User: A tryptophan near the C-terminus stands out at this site on an anticodon-binding domain-containing protein from Rhodobacterales. The binder is a nanobody, and both chains are numbered sequentially.

Target: MAQMTAALVREQGVTFAVVIVKNHVVQSQQQSTATIRAVSASLGCPLVVLMGETNKQLRGNRSDVVRFVANLNPARLPWKKWTV

Starting nanobody: QVQLQESGGGLVQAGGSLRLSCAASGGINDDYTMAWFRQAPGKAREFAAGIVLENGWTDYEDSVKGRFTISRDNAKNTMYLQMNSLKPEDTAVYYCAAVSLTRTGLIEDSSDYDYWGKGTQVTVSS

Structure prediction before any mutation:
Amino acid sequence: MAQMTAALVREQGVTFAVVIVKNHVVQSQQQSTATIRAVSASLGCPLVVLMGETNKQLRGNRSDVVRFVANLNPARLPWKKWTV
Amino acid sequence: QVQLQESGGGLVQAGGSLRLSCAASGGINDDYTMAWFRQAPGKAREFAAGIVLENGWTDYEDSVKGRFTISRDNAKNTMYLQMNSLKPEDTAVYYCAAVSLTRTGLIEDSSDYDYWGKGTQVTVSS
Repeated sequence: MAQMTAALVREQGVTFAVVIVKNHVVQSQQQSTATIRAVSASLGCPLVVLMGETNKQLRGNRSDVVRFVANLNPARLPWKKWTV
Repeated sequence: QVQLQESGGGLVQAGGSLRLSCAASGGINDDYTMAWFRQAPGKAREFAAGIVLENGWTDYEDSVKGRFTISRDNAKNTMYLQMNSLKPEDTAVYYCAAVSLTRTGLIEDSSDYDYWGKGTQVTVSS
């Protein structure tokens, strides 16, 4: 049983997921791409932003959503543990 | 079951400082969010500060930002609220709250918290 911490957000009609990952995942383009694909499939949510658990570095599959998330306080996101 | 007990409240003059403690028992871990709420006489309970324990991310109500600091100890059994530059409008009962991330919720929304302490009174005289 695998768990991830993620927040499903709906903003101005756009639904996306923000997912907490280890810092090294967001630092690697290859790992980020694979993780985004896996998370998108698991949550049924095509728009995904990965956030490094301590460095808060962002990677995502749609740049305007990444920029929106970059301007948020992550503590205010609706975090939940998801089992995948 | 999680149980929370606040301490550290009291009477202090404006401009002074207090540190509140919230002792947690019954299985608090990094999969929780914890917060301080406060309730002044005749008012609704309001968010003051919160912390997402997994990564230490914090947030504050605008009126306390820069004056209050939420933190936790390394053993993860105690959360603190350092309150500096206190004002009479900070007078309230301060409540510690916690919720497991098994549920979706917002850090600032008191209705999303499952566990509450009994509160500790903070009184700031002018």

How do they meet?

Reply: That tryptophan, Trp79, lies in a target loop between a helix carrying Pro74, Ala75 and Arg76 and a strand carrying Lys80 and Lys81. The nanobody meets it with CDR2 and CDR3, while its Asp31, in CDR1, pairs with target Lys81. All structures and outcomes here are model predictions, untested by experiment. Each trial mutates the template, the best nanobody so far.

User: What does leucine in place of Gly105 do?

Reply: Predicted binding is far weaker. This CDR3 glycine grazes target Leu77, Pro78 and Trp79, and with leucine the model finds no reliable pose. There may be no room for a side chain.

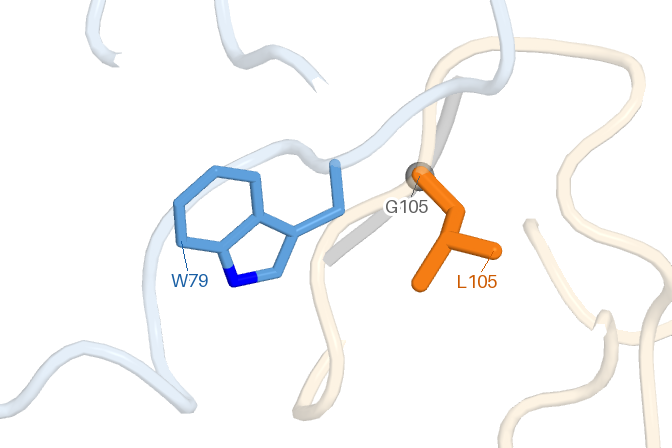
Leucine in place of Gly105 beside target Trp79, with old side chains gray, new ones orange and target residues blue. These views use one predicted model apiece and draw its polar contacts as dashes; the text goes by what most predictions agree on, which may be fewer bonds.

User: And glycine in place of Asp31, with glutamine in place of Asp59?

Reply: Predicted affinity decreases sharply. Asp31 forms a salt bridge with target Lys81, while Asp59 in CDR2 forms one with target Arg76 and hydrogen-bonds to Asn73. Both charges go, and either loss could explain the uncertain placement.

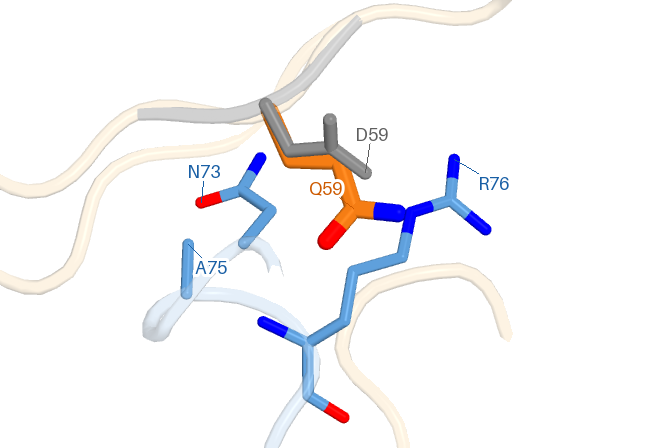
Glutamine in place of Asp59, overlaid on the template's pose, near target Asn73, Ala75 and Arg76.

User: What about proline in place of Thr58 and phenylalanine in place of Thr104?

Reply: These are expected to hurt badly. Position 58 loses its backbone hydrogen bond to target Asn73, and Phe104 only brushes target Pro78 and Lys80, where threonine sits snugly. The binder's Trp57 also leaves target Ala75.

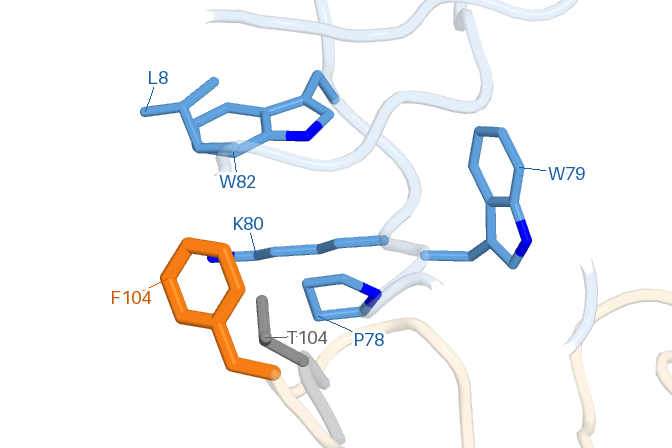
Phenylalanine in place of Thr104 near target Pro78, Trp79 and Lys80.

User: How does arginine in place of Leu101 fare?

Reply: It is much less likely to bind, by the model. Leu101 in CDR3 rests on target Trp79 and makes a backbone-to-backbone hydrogen bond with Lys81. Arginine leaves no dependable pose, perhaps because a long, charged chain fits poorly here.

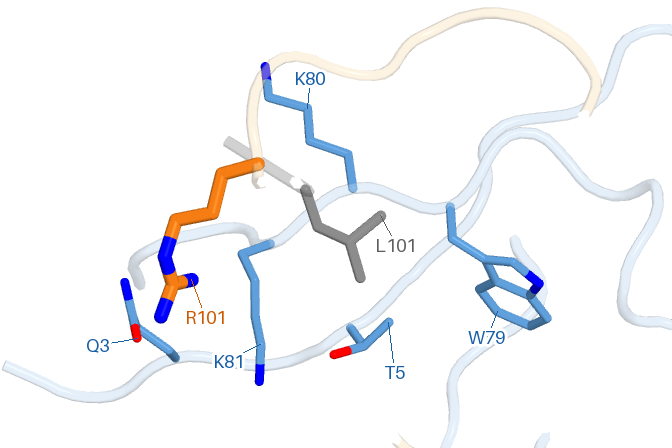
Arginine in place of Leu101, overlaid on the template's pose, near target Trp79, Lys80 and Lys81.

User: Take glutamate in place of Asp59 and isoleucine in place of Thr102.

Reply: The pair is predicted to weaken binding greatly, with no settled pose. Glutamate keeps the charge but may overreach target Asn73 and Arg76. Thr102 hardly touches target Lys80, though its mutation could also contribute.

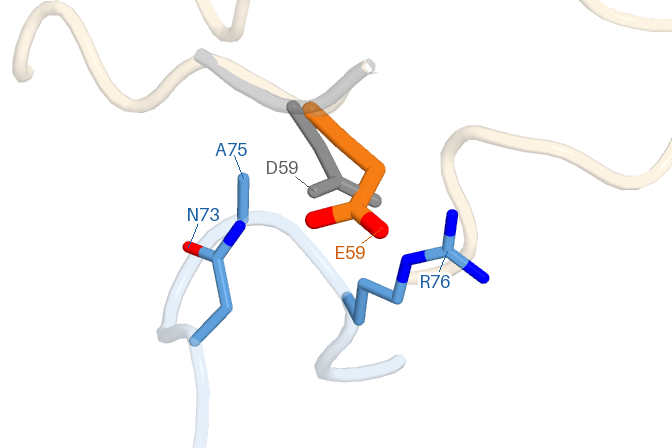
Glutamate in place of Asp59, overlaid on the template's pose, near target Asn73 and Arg76.

User: What of aspartate in place of Leu101 and serine in place of Thr104?

Reply: Predicted affinity decreases steeply, and the pose becomes unreliable. Both mutations remove nonpolar surface, which the template lays against target Trp79 at position 101 and against Pro78 and Lys80 at 104.

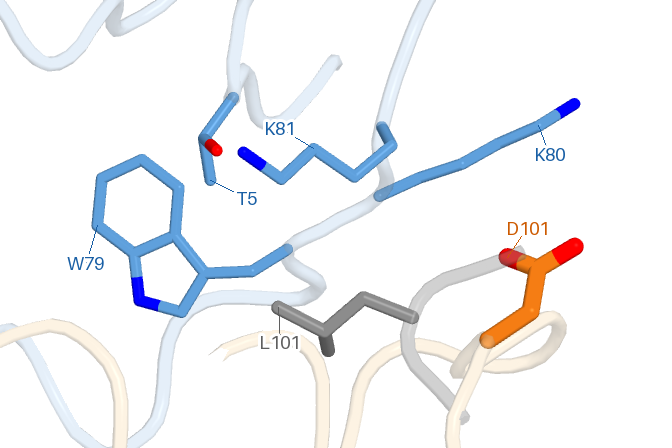
Aspartate in place of Leu101, overlaid on the template's pose, near target Trp79, Lys80 and Lys81.

User: And lysine in place of Asp59, with phenylalanine in place of Gly105?

Reply: Predicted binding is much weaker, with no clear placement. Lysine puts a positive charge where target Arg76 has an acidic partner, and phenylalanine adds bulk beside target Pro78. Either might be enough.

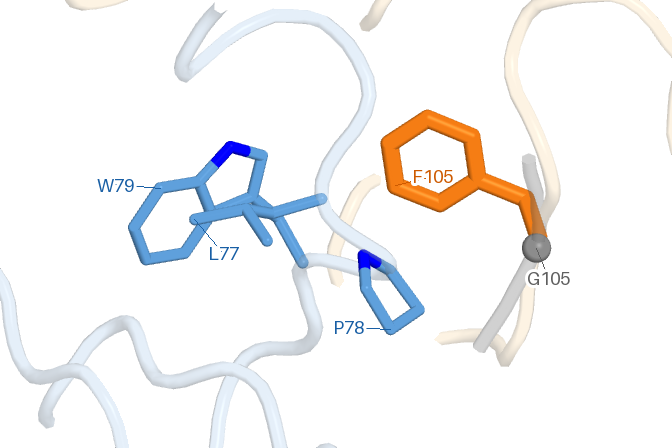
Phenylalanine in place of Gly105, overlaid on the template's pose, near target Leu77, Pro78 and Trp79.

User: What happens with aspartate in place of Asn55 and phenylalanine in place of Trp57?

Reply: The model makes binding far less likely and settles on no pose. In CDR2, Trp57 covers target Ile20, Met51, Glu53, Lys56, Pro74, Ala75 and Trp79, while Asn55 skims Ile20 and Glu53. The smaller ring may cover less, or aspartate may repel Glu53.

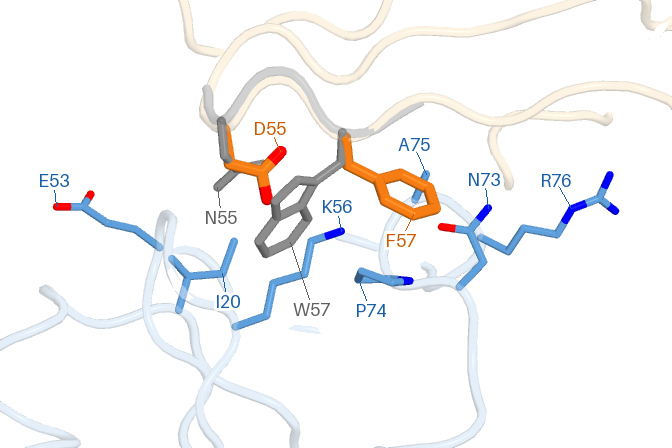
Aspartate in place of Asn55 and phenylalanine in place of Trp57, overlaid on the template's pose, near target Ile20, Glu53 and Pro74.

User: How about phenylalanine in place of Leu101 and lysine in place of Arg103?

Reply: They are expected to hurt considerably, leaving the pose uncertain. Arg103 only grazes target Trp79 and Lys80, so a poor fit of Phe101 against Trp79 is plausible, though not isolated.

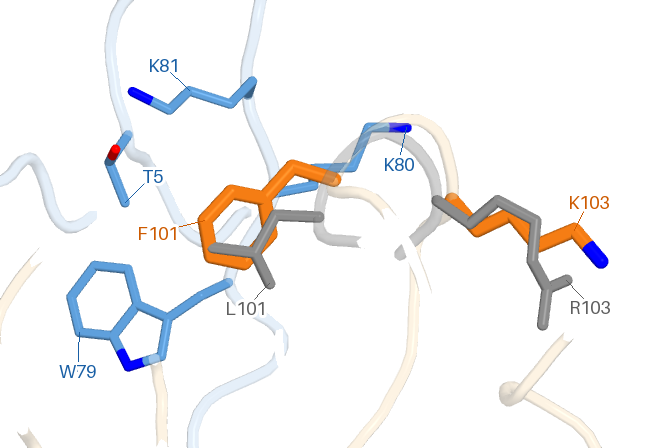
Phenylalanine in place of Leu101 and lysine in place of Arg103 near target Trp79, Lys80 and Lys81.

User: What does leucine in place of Asn55 do?

Reply: Predicted binding is stronger. Where asparagine skims the surface, leucine nestles against target Ile20 and Trp79, probably burying more of this hydrophobic patch. The binder's Val52 also reaches Trp79, although its Trp57 leaves target Glu53 and its Thr104 leaves Pro78. This becomes the template.

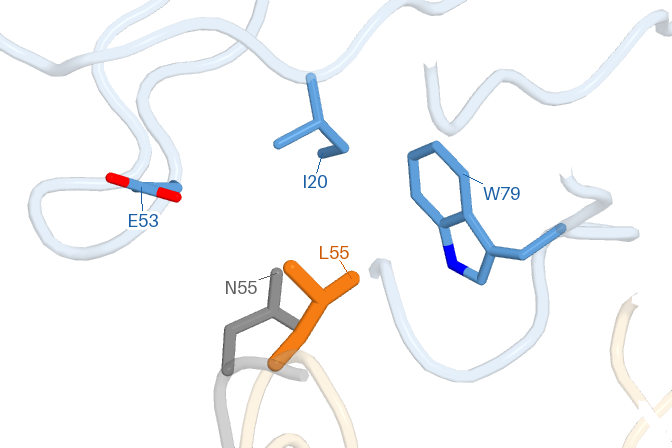
Leucine in place of Asn55 near target Ile20, Glu53 and Trp79.

User: And phenylalanine in place of Trp57, with arginine in place of Glu108?

Reply: Predicted affinity increases, and both mutations join the template. Phenylalanine keeps tryptophan's contacts except target Ile20, which the binder's Leu55 covers. Arg108 trades a salt bridge with target Arg76 for a like charge beside it, so the contacts do not explain the gain. Phe57 is tolerated here, which casts suspicion on Asp55 in the earlier pairing, though the template differs.

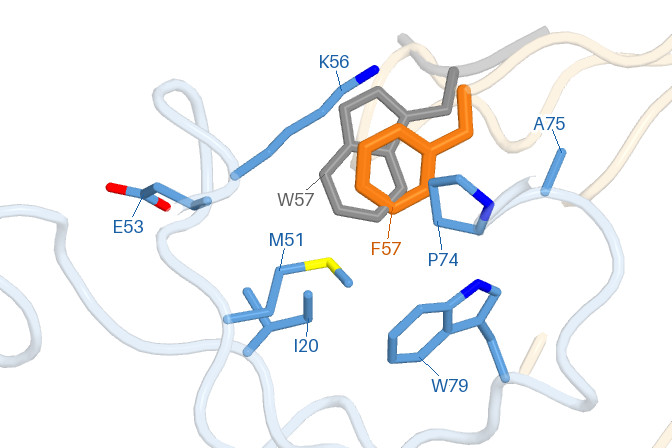
Phenylalanine in place of Trp57 near target Met51, Lys56, Pro74, Ala75 and Trp79.

User: What about isoleucine in place of Leu55 and glutamate in place of Ile107?

Reply: Binding is predicted to weaken drastically, with no trustworthy pose. Ile107 in CDR3 lies against target Ala75 and Arg76, where glutamate may bury a charge. Isoleucine's branching could also disturb the fit on target Ile20 and Trp79.

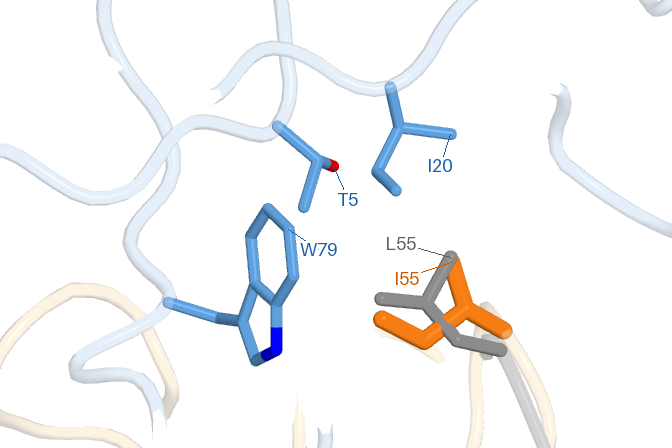
Isoleucine in place of Leu55 near target Thr5, Ile20 and Trp79.

User: Consider alanine in place of Leu55 and phenylalanine in place of Gly105.

Reply: This variant is far less likely to bind, by the model, and has no firm pose. Alanine is probably too short to span target Ile20 and Trp79, and position 105 again carries bulk beside that loop.

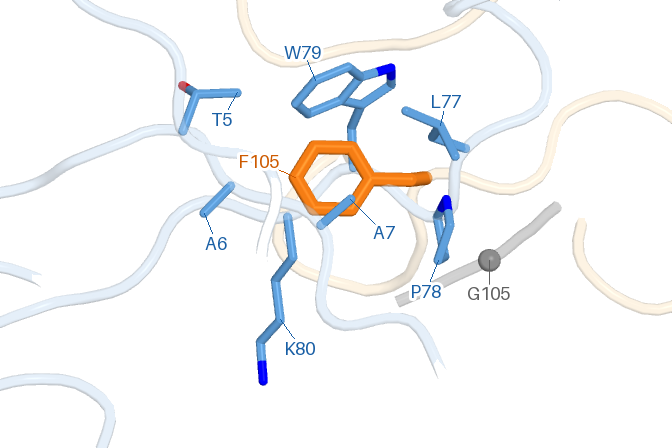
Phenylalanine in place of Gly105, overlaid on the template's pose, near target Leu77, Pro78 and Trp79.

User: How do leucine in place of Phe57 and serine in place of Thr102 fare?

Reply: Together they are expected to help, and the template takes both. Leu57 gives up target Met51 but retains Lys56, Pro74, Ala75 and Trp79. Ser102, like threonine, just brushes target Lys80. The binder's Glu54 now presses on target Thr5, and its Leu55 gains a backbone hydrogen bond to Lys56. CDR2 may seat more closely, but neither mutation is isolated.

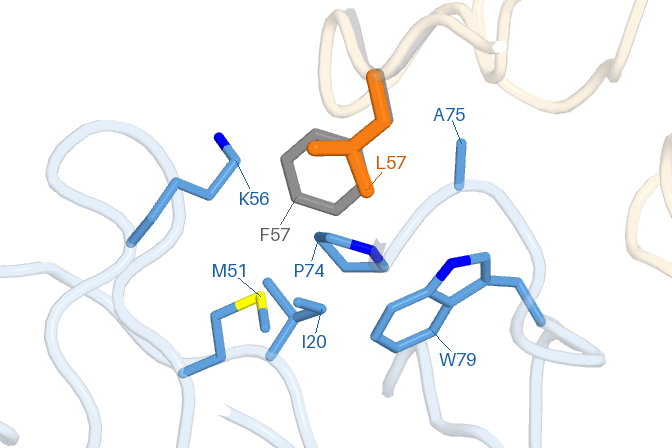
Leucine in place of Phe57 near target Met51, Lys56, Pro74, Ala75 and Trp79.

User: And proline in place of Leu57?

Reply: Predicted binding is weaker. Proline holds target Pro74 and Ala75 but loses Lys56 and Trp79, probably for lack of reach. The binder's Val52 gains target Ala75, while its Glu54 no longer presses on Thr5.

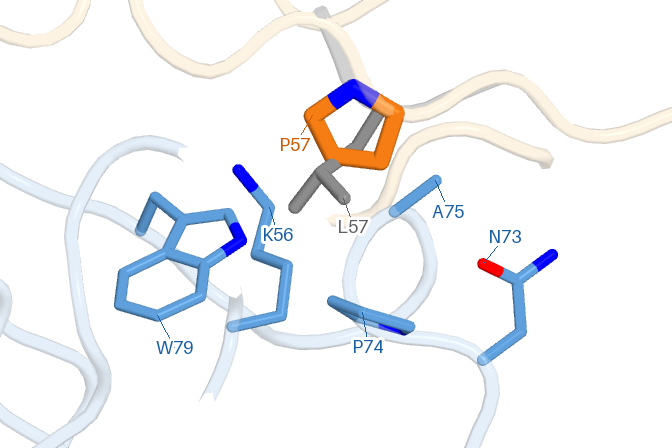
Proline in place of Leu57 near target Lys56, Pro74, Ala75 and Trp79.

User: What of glutamine in place of Leu57 and glutamine in place of Ile107?

Reply: Predicted affinity decreases greatly, and no reliable pose emerges. Both original residues touch target Ala75, and polar amides likely suit that nonpolar surface poorly.

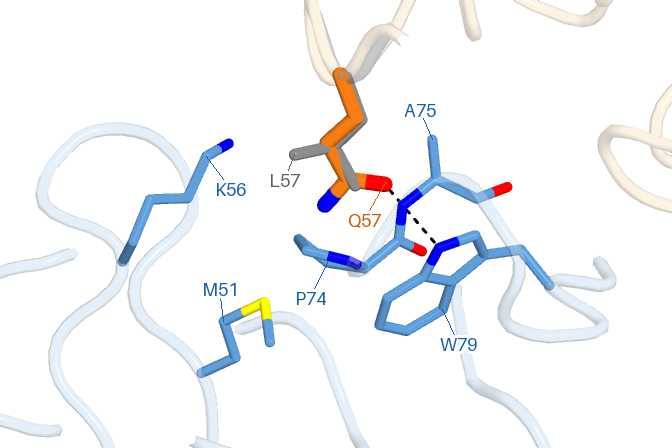
Glutamine in place of Leu57 near target Lys56, Pro74, Ala75 and Trp79.

User: What happens with aspartate in place of Glu54 and serine in place of Leu101?

Reply: They are expected to hurt severely. Glu54 hydrogen-bonds to target Thr5 and forms a salt bridge with Lys81, whereas the shorter aspartate keeps no lasting contact. Ser101 loses both target Trp79 and the backbone bond to Lys81.

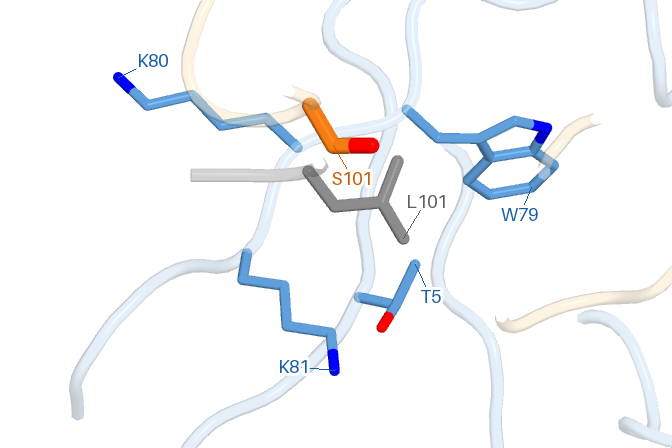
Serine in place of Leu101 near target Trp79, Lys80 and Lys81.

User: And leucine in place of Val52, with isoleucine in place of Leu55?

Reply: Predicted binding is about the same, so the template stays. Leu52 touches target Trp79 as valine does. Ile55 keeps target Ile20 and the backbone bond to Lys56, but exchanges Trp79 for Glu53. Its tolerance here suggests that Glu107 drives the earlier loss, though the surrounding residues differ.

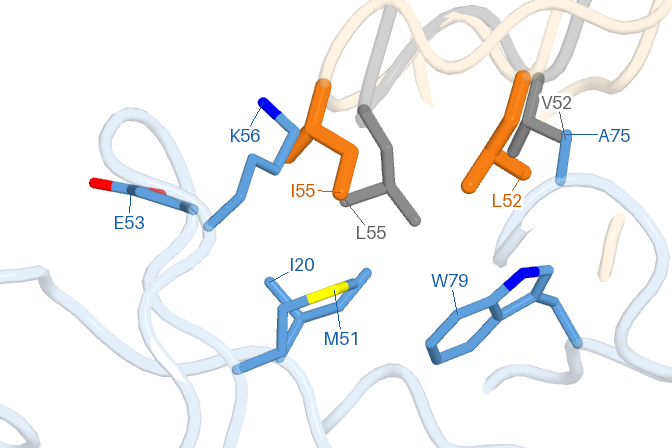
Leucine in place of Val52 and isoleucine in place of Leu55 near target Ile20, Glu53, Lys56 and Trp79.

User: Which design is best overall, and what does this target want?

Reply: The best carries Leu55, Leu57, Ser102 and Arg108. Its predicted binding is far stronger than the start's, and its interface is confidently modelled.

Final nanobody: QVQLQESGGGLVQAGGSLRLSCAASGGINDDYTMAWFRQAPGKAREFAAGIVLELGLTDYEDSVKGRFTISRDNAKNTMYLQMNSLKPEDTAVYYCAAVSLSRTGLIRDSSDYDYWGKGTQVTVSS

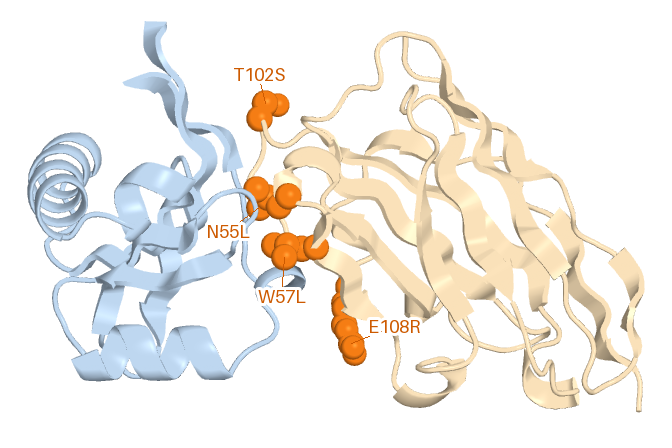
The final complex, with the target pale blue, the binder pale orange and side chains that differ from the start as orange spheres.

The predictions favor medium-sized hydrophobic side chains around target Trp79, supplied by the binder's Val52, Leu55, Leu57 and Leu101. Binder position 55 also covers target Ile20, position 57 covers Pro74 and Ala75, and Leu106 and Ile107 lie on Pro78 and Ala75 respectively.

At the rim, they favor keeping the binder's Asp31 and Glu54 by target Lys81, Asp59 by Asn73 and Arg76, and the backbone bonds from positions 55, 58 and 101. That evidence comes from paired mutations and is less certain, and the salt bridge at 108 appears dispensable.

The predictions disfavor bulk at binder position 105, proline at 57, every tested replacement of Leu101 or Asp59, and variants with polar side chains on the hydrophobic patch.